# Editing a minibinder against adenylate kinase

Our target was adenylate kinase from Acidobacteriota, an enzyme that transfers phosphate between adenine nucleotides. The site spanned several helices and loops, mixing hydrophobic patches with charged side chains.

The target sequence: MDKIIVLIGAPGAGKGTQARLLTERRGILQISTGDMFRAMRSGDTPLAREVQAVMASGALVSDDLTFKVVQERTSQPDAAGTYILDGYPRTLVQAEQLEELAEDQEKEIVAIEVDVPREDLLKRLTGRRTCPVCGEIYNIYSKPPKVDGRCDLHPDAELDHRKDDQESTVAARLATYDELTAPLLDYYRKTDRLKAVDGTGDPETIYSRIEKAIG

The starting minibinder, 91 residues long: DEIEELVEILAKFLLNNYENITPAKLLEVMPLFDIDDDEDFFELLDIVEEVKEEHHHHHHHHHHHHHHHHDEFYEKLARGLRRLYERIFNQ

Predicted structure:
């Protein structure tokens, strides 16, 4: 049975890397809500015009309008088989609407949680350093520069430690993410759609676990 | 340009809805405004909370002088949003 794959993971869990690997190796289409809505803003279909009108008015976008956008994109020929949704669902309401979509498409929803211990997430996020010249991203724990505090390509450049990557900021943001995501995870656990995958280790190991969980 | 268009649209949305907008609702709608990364979502949340706090402060101190506080809120909001979009498109 074809599947709708939902990747769930906190910031720093690596779900984007895993979605890319699934696309590259299995040809599984990744459908991003961001890309869908960018297309709506520039599109010329009746639905695109409706989205544009709502945005231009400053009105609150309805759950039904968002769902219509997802329906239209996932009804395209390239989404006829198994696909990955990125950025949707993010809430319980959207998860309930996805059930209707999956039933209509005769597909099984598989929610994959990439589960990374909080301490590892903190290291991944707080350890980031960025070269202000070239934008190269280092991590003091997993991808350190050759010389502490300096870009490998621009040795005179002192690496930036962004304010958003400070431990207290990262910890607060992870807590907010957990609170916002908890109802979604509870929903998929109770509906027996949730498969938790150990998100530690290298990307290849994590990929193998995800592929096995998809079935 | 594209940034100024997005700033205008999102600022209008936020000003119309800031009393009732929650982090959960922002999470649902943020892709409409080209904000589809968790880091950018959290920066948007910071901007919204600053607007809410400043409006709540103005409401207590300026409820008899309502003419100019919308202009002040818009300009602060637009500056925050412009900084956000400049980072998004320059990543």
């Amino acid at each position: 049975m074809d599947k709708i794959i939902v990747l769930i993971g906190a910031p720093g869990a690596g779900k984007g890397t895993q979605a890319r690997l699934l696309t590259e190796r299995r040809g599984i289409l990744q459908i991003s809500t961001g890309d869908m809505f960018r297309a709506m803003r520039s599109g010329d279909t009746p639905l695109a015009r409706e989205v544009q009108a709502v945005m231009a008015s400053g009105a609150l976008v309805s759950d039904d309008l968002t769902f219509k956008v997802v329906q239209e994109r996932t009804s395209q020929p390239d989404a006829a088989g198994t696909y990955i949704l990125d950025g949707y669902p993010r809430t319980l309401v959207q998860a309930e609407q996805l059930e209707e979509l999956a039933e209509d498409q005769e597909k099984e929803i598989v929610a994959i949680e990439v589960d990374v211990p909080r301490e590892d997430l903190l290291k991944r996020l707080t350890g980031r350093r960025t070269c202000p010249v070239c934008g190269e991203i280092y991590n003091i724990y997993s991808k350190p520069p050759k010389v502490d505090g300096r870009c490998d390509l621009h040795p005179d450049a002192e690496l930036d430690h962004r304010k958003d990557d400070q431990e207290s900021t990262v910890a607060a943001r992870l807590a907010t993410y957990d609170e916002l995501t908890a109802p979604l995870l509870d929903y998929y656990r109770k509906t027996d759609r949730l498969k938790a995958v150990d998100g530690t280790g290298d990307p290849e190991t994590i990929y193998s676990r995800i592929e096995k969980a998809i079935g | 340009d594209e940034i100024e268009e997005l700033v205008e649209i999102l600022a209008k949305f936020l000003l119309n809805n800031y009393e009732n907008i929650t982090p959960a609702k922002l999470l649902e709608v943020m892709p409409l405004f080209d904000i589809d990364d968790d880091e950018d979502f959290f920066e948007l949340l910071d901007i919204v909370e600053e607007v809410k706090e400043e409006h709540h402060h103005h409401h207590h101190h300026h409820h008899h002088h309502h003419h100019h506080h919308h202009d002040e809120f818009y300009e602060k909001l637009a500056r925050g949003l412009r900084r956000l979009y400049e980072r998004i498109f320059n990543q």

Every structure and every effect on binding here was predicted by computation, and none was measured.

## I9K/L27V/E28K

The mutant I9K/L27V/E28K matched the starting design in silico. Binder Lys28 turned a like-charge pairing with target Asp63 into a salt bridge, Val27 lost leucine's contact with target Leu180, and Lys9 still touched target Met55. Gains and losses may have cancelled, and the start remained the running best.

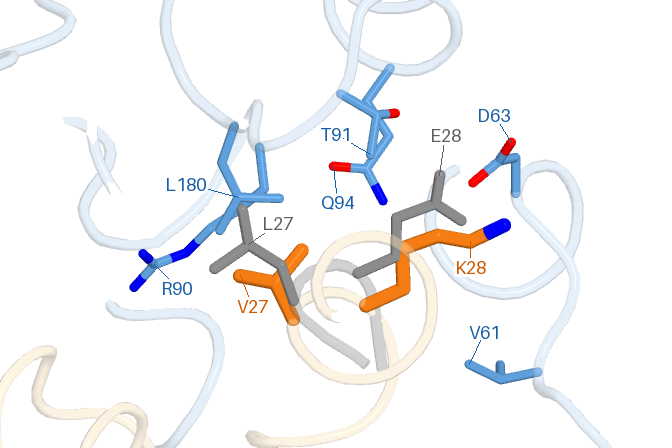
L27V/E28K near target Asp63, Arg90 and Leu180, with old side chains gray, new ones orange and target residues blue. The close-ups each come from a single predicted structure, whose polar contacts are dashed; some don't hold up in repeat predictions, and the text doesn't count them.

## P31V

P31V made predicted binding far weaker and was dropped. In the binder's second helix, Pro31 had rested against target Thr33 and Phe37. With valine, the binder could not be placed reliably, leaving no contacts to explain the loss.

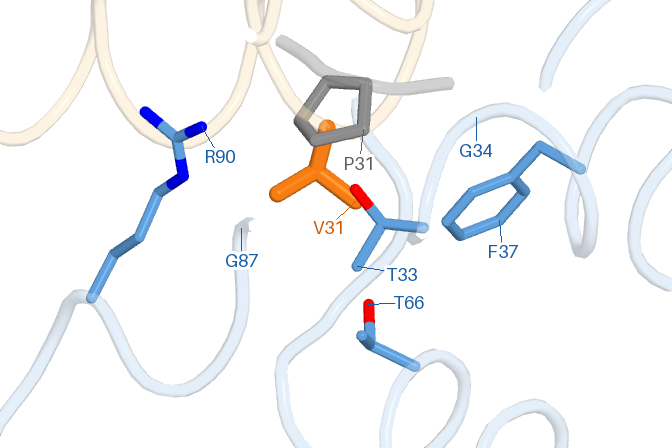
P31V beside target Thr33 and Phe37.

## V29Q

V29Q outperformed the start in silico and became the running best. Valine, in the second helix, had only grazed target Val61. Glutamine lay against target Leu60 and Val61 and hydrogen-bonded to the Val61 backbone, so its longer reach and polar tip probably both helped.

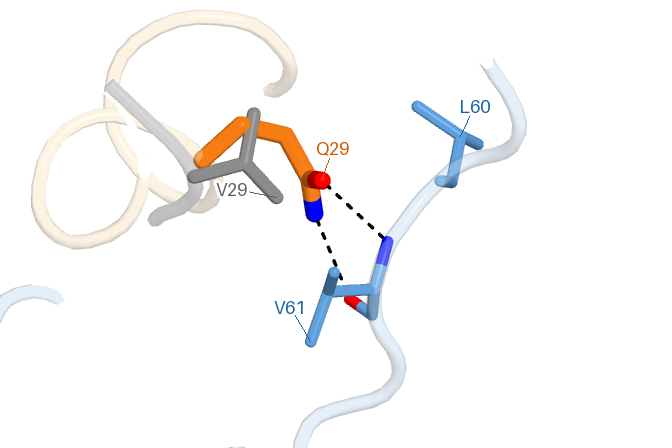
V29Q beside target Leu60 and Val61.

## F13Y

F13Y was a poorer predicted binder than the running best. Either ring, projecting from the first helix, met target Ala59 and Leu60, although binder Lys12 lost its contact with target Ser57. The added hydroxyl may have disturbed the fit along this loop.

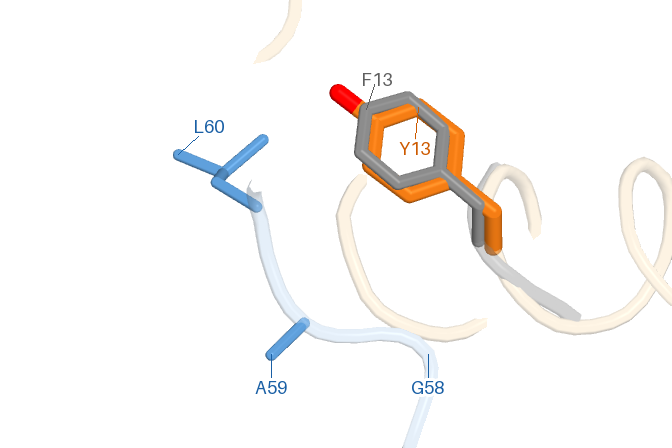
F13Y near target Gly58, Ala59 and Leu60.

## F42N

F42N underperformed in silico. From the third helix, Phe42 had reached target Pro11, Arg173, Thr176 and Tyr177, whereas asparagine kept only Arg173. A small polar group presumably could not cover the same surface.

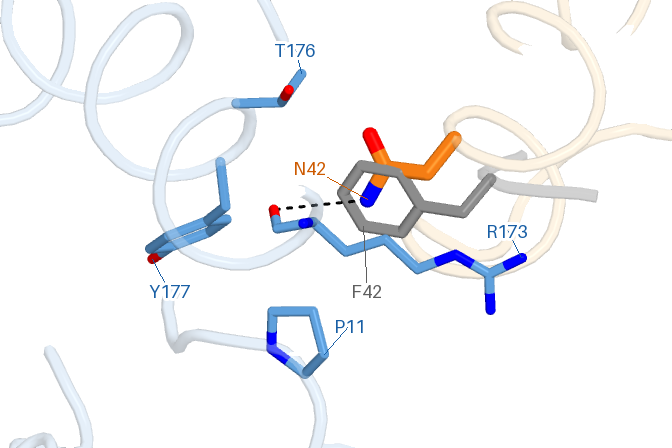
F42N among target Pro11, Arg173, Thr176 and Tyr177.

## L27W

Predicted binding was stronger with L27W, which joined V29Q in the running best. Tryptophan kept leucine's contacts with target Arg90 and Leu180, added Thr181, and hydrogen-bonded to Arg90 through its own backbone. The broad ring likely filled this space beside the second helix more fully.

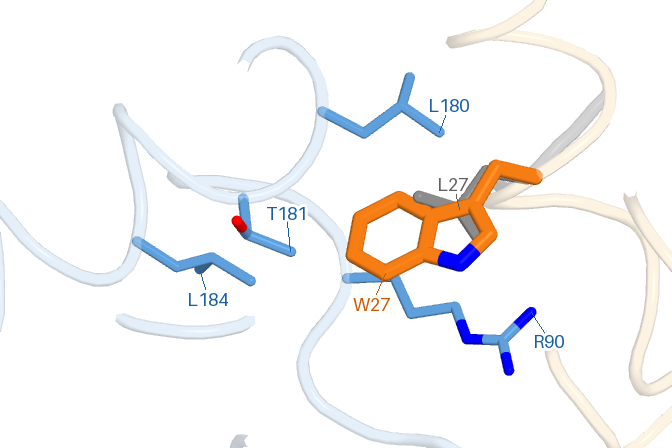
L27W near target Arg90, Leu180 and Thr181.

## L32A

L32A left predicted binding about the same and was set aside. Alanine, in the second helix, still touched target Phe37 and Val61 but lost Met55, while binder Trp27 gained target Tyr177. Leucine's bulk seemed dispensable here.

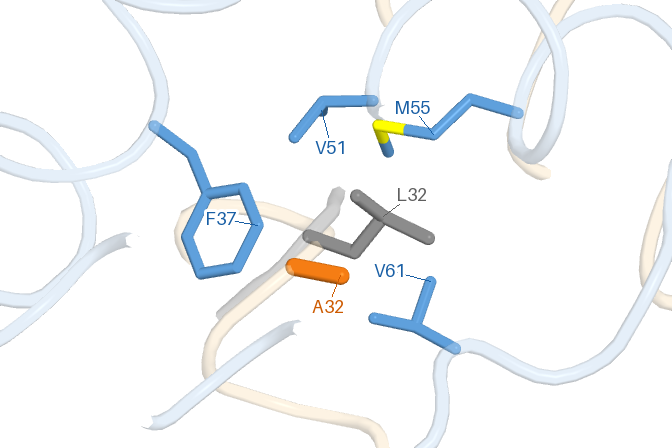
L32A among target Phe37, Met55 and Val61.

## I35V

I35V made no clear difference in silico, so isoleucine stayed. This binder loop residue had only brushed target Arg90, and valine made no lasting contact. There was apparently little to lose.

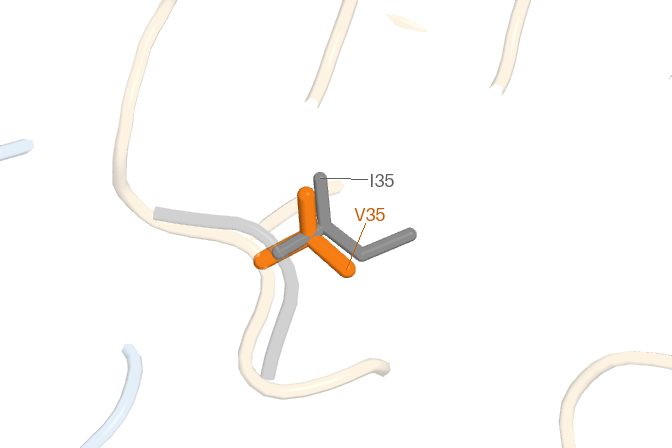
I35V, with no target residue close enough to draw.

## Q29A

Q29A weakened predicted binding. Alanine hardly reached target Leu60 and gave up both the packing and the backbone hydrogen bond at target Val61. Binder Lys25 also came away from Leu60. As with the original valine, a short nonpolar side chain seemed unable to engage this loop.

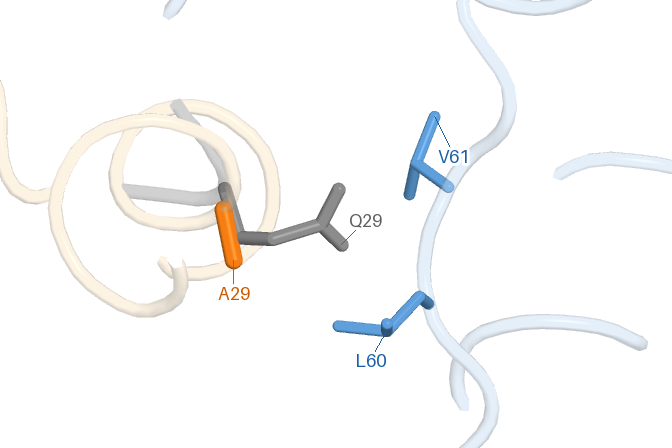
Q29A beside target Leu60 and Val61.

## R87W

R87W tied with the running best in silico and was not kept. In the binder's fourth helix, arginine had no stable target contact, and tryptophan merely skimmed target Arg162. New salt bridges from binder Glu43 to target Arg162 and Arg173 brought no evident benefit.

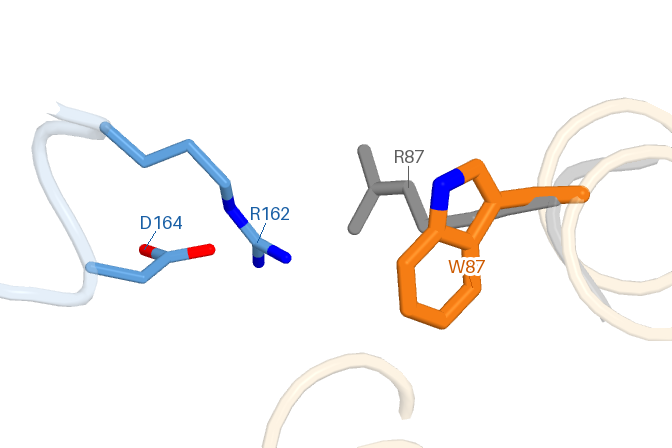
R87W near target Arg162 and Asp164.

## E28D

With E28D, predicted binding held steady, and glutamate was retained. Aspartate still touched target Thr91 and added a hydrogen bond to target Gln94, but shortening the side chain left its negative charge close to target Asp63.

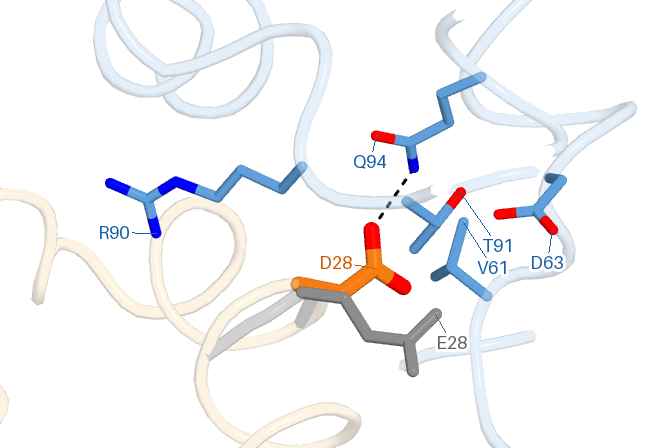
E28D near target Asp63, Thr91 and Gln94.

## D38Y

D38Y was a comparable predicted binder and was not carried forward. In the third helix, tyrosine exchanged a salt bridge to target Lys15 for packing against target Pro11 and Leu180, while keeping Tyr177. The added surface may have offset the lost charge pair.

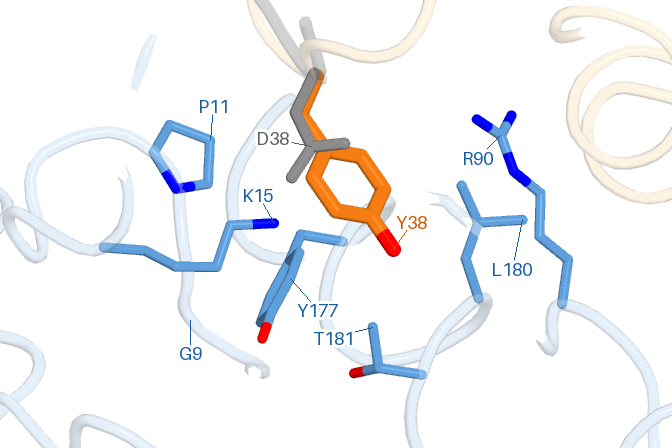
D38Y among target Pro11, Lys15, Tyr177 and Leu180.

## F42D

F42D underperformed the running best in silico. Aspartate formed a salt bridge with target Arg128 but surrendered all of phenylalanine's packing. Together with the asparagine mutant, this suggested that a large nonpolar surface mattered more here than a polar interaction.

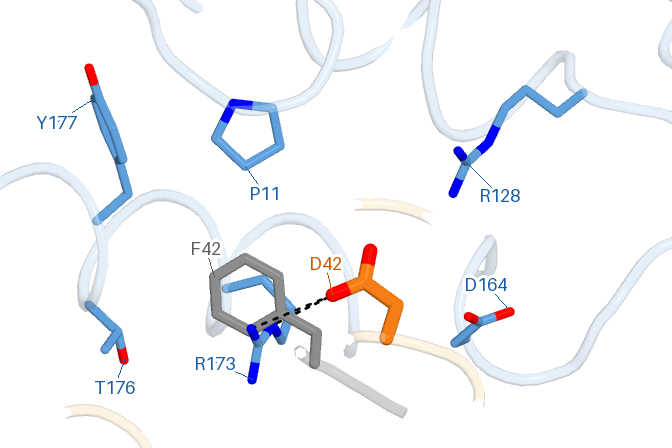
F42D near target Arg128, Arg173, Thr176 and Tyr177.

## M30Y/P31N/L32A

M30Y/P31N/L32A was a better predicted binder, and all three second-helix edits entered the running best. Where methionine had scarcely met target Arg90, Tyr30 packed against it and formed a hydrogen bond. Binder Asn31 lost proline's contact with target Phe37 but hydrogen-bonded to target Thr33 and Arg90. Binder Ala32 kept only target Phe37, and binder Asp38 gained a salt bridge to Arg90.

The polar network around that arginine was a plausible cause. L32A alone had been neutral, but neither of the other edits was isolated, so the credit belonged to the combination.

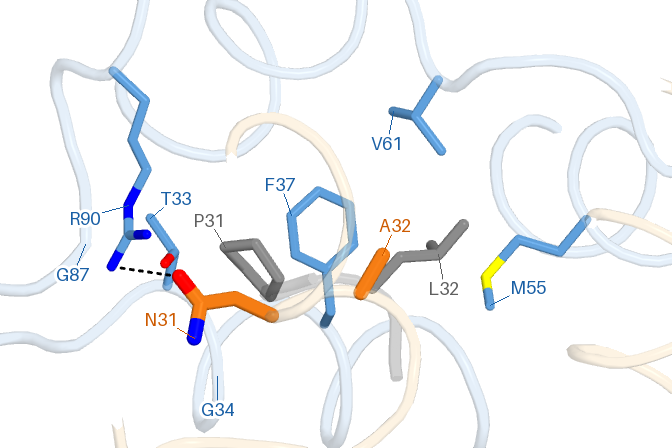
P31N/L32A near target Thr33, Phe37 and Arg90.

## D34K

Predicted binding was weaker after D34K. From the binder's loop, Asp34 had formed salt bridges with target Arg38 and Arg41. Lysine paired with target Asp35 instead, but placed a positive charge beside Arg38, which also lost its bridge to binder Asp36. These arginines appeared to favor an acidic partner.

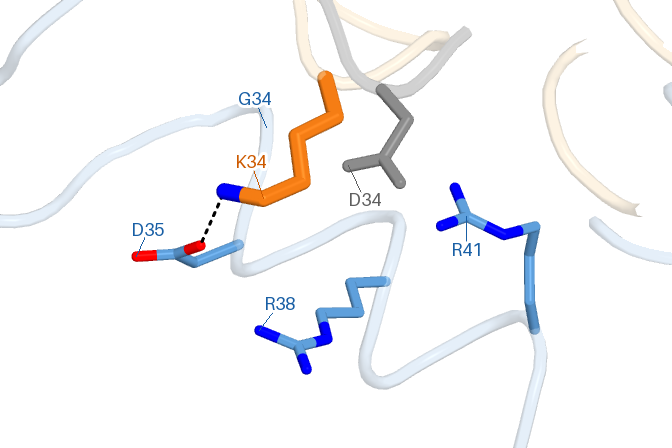
D34K near target Asp35, Arg38 and Arg41.

## W27A

W27A gave a poorer predicted binder. Tryptophan had spanned target Arg90, Tyr177, Leu180 and Thr181, while alanine made only glancing contact with Arg90 and Leu180. Binder Asp38 also lost its bridge to Arg90. Again, the large ring seemed to suit this space.

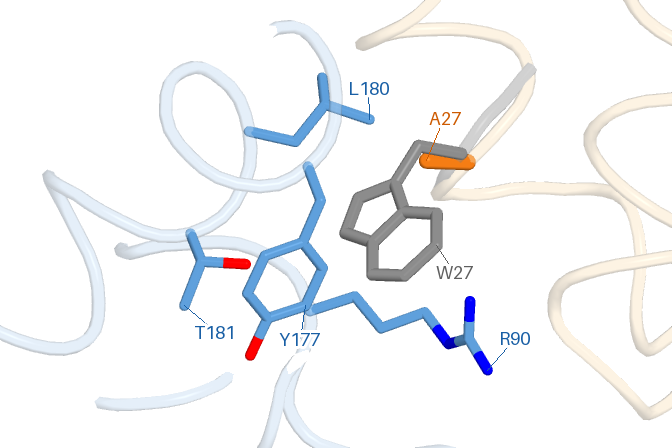
W27A among target Arg90, Tyr177, Leu180 and Thr181.

## F33G

F33G underperformed by a wide margin in silico. Binder Phe33 had leaned on target Met55, and the mutant yielded no trustworthy arrangement of the complex. Glycine removed the ring and may also have loosened the second helix, but those effects could not be separated.

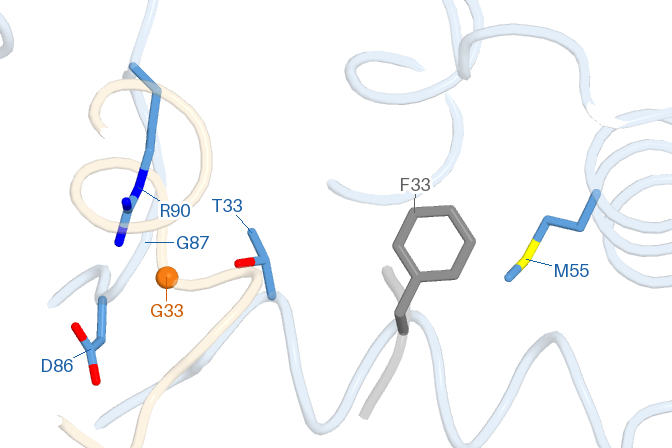
F33G laid onto the earlier design's pose, near target Thr33, Met55 and Arg90.

## K25M

K25M came out level in silico, and the running best stood. Lysine and methionine both lay against target Leu60, suggesting that this second-helix position contributed through its long chain more than its charge.

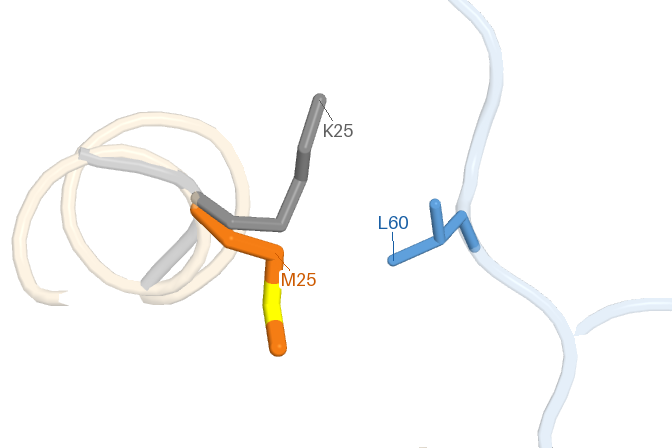
K25M beside target Leu60.

## What this target wanted

The overall best design carried L27W/V29Q/M30Y/P31N/L32A, and its predicted binding was far stronger than that of the start.

Its sequence: DEIEELVEILAKFLLNNYENITPAKLWEQYNAFDIDDDEDFFELLDIVEEVKEEHHHHHHHHHHHHHHHHDEFYEKLARGLRRLYERIFNQ

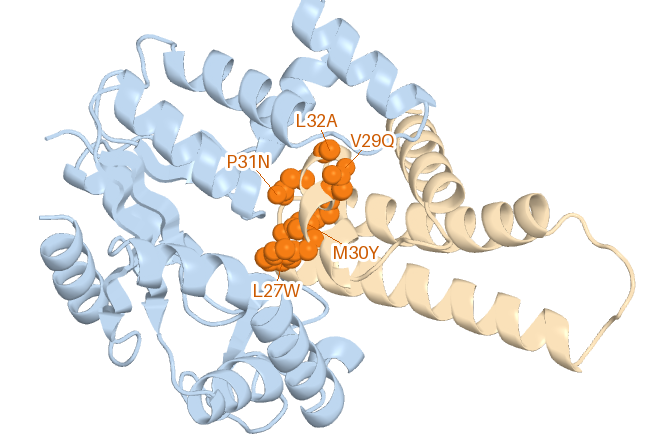
The final complex, with the target pale blue, the binder pale orange and side chains that differ from the start as orange spheres.

The predictions favored aromatic bulk at several binder positions: Trp27 against target Arg90 and Leu180, Phe42 against target Arg173, Thr176 and Tyr177, and Phe33 against target Met55. Along the target's Ala59 to Val61 loop, they preferred phenylalanine to tyrosine at binder position 13, and a glutamine at 29 that could reach the backbone.

They also favored well-placed polar groups. Binder Tyr30 and Asn31, introduced together with Ala32, offered hydrogen bonds around target Arg90, and binder Asp34 answered target Arg38 and Arg41 with negative charge.

The changes to avoid, by these predictions, were shrinking binder positions 27, 29, 33 or 42, placing valine at 31, and reversing the charge at 34. The edits tried at 25, 28, 32, 35, 38 and 87 were tolerated, a reminder that a new contact alone did not guarantee stronger predicted binding.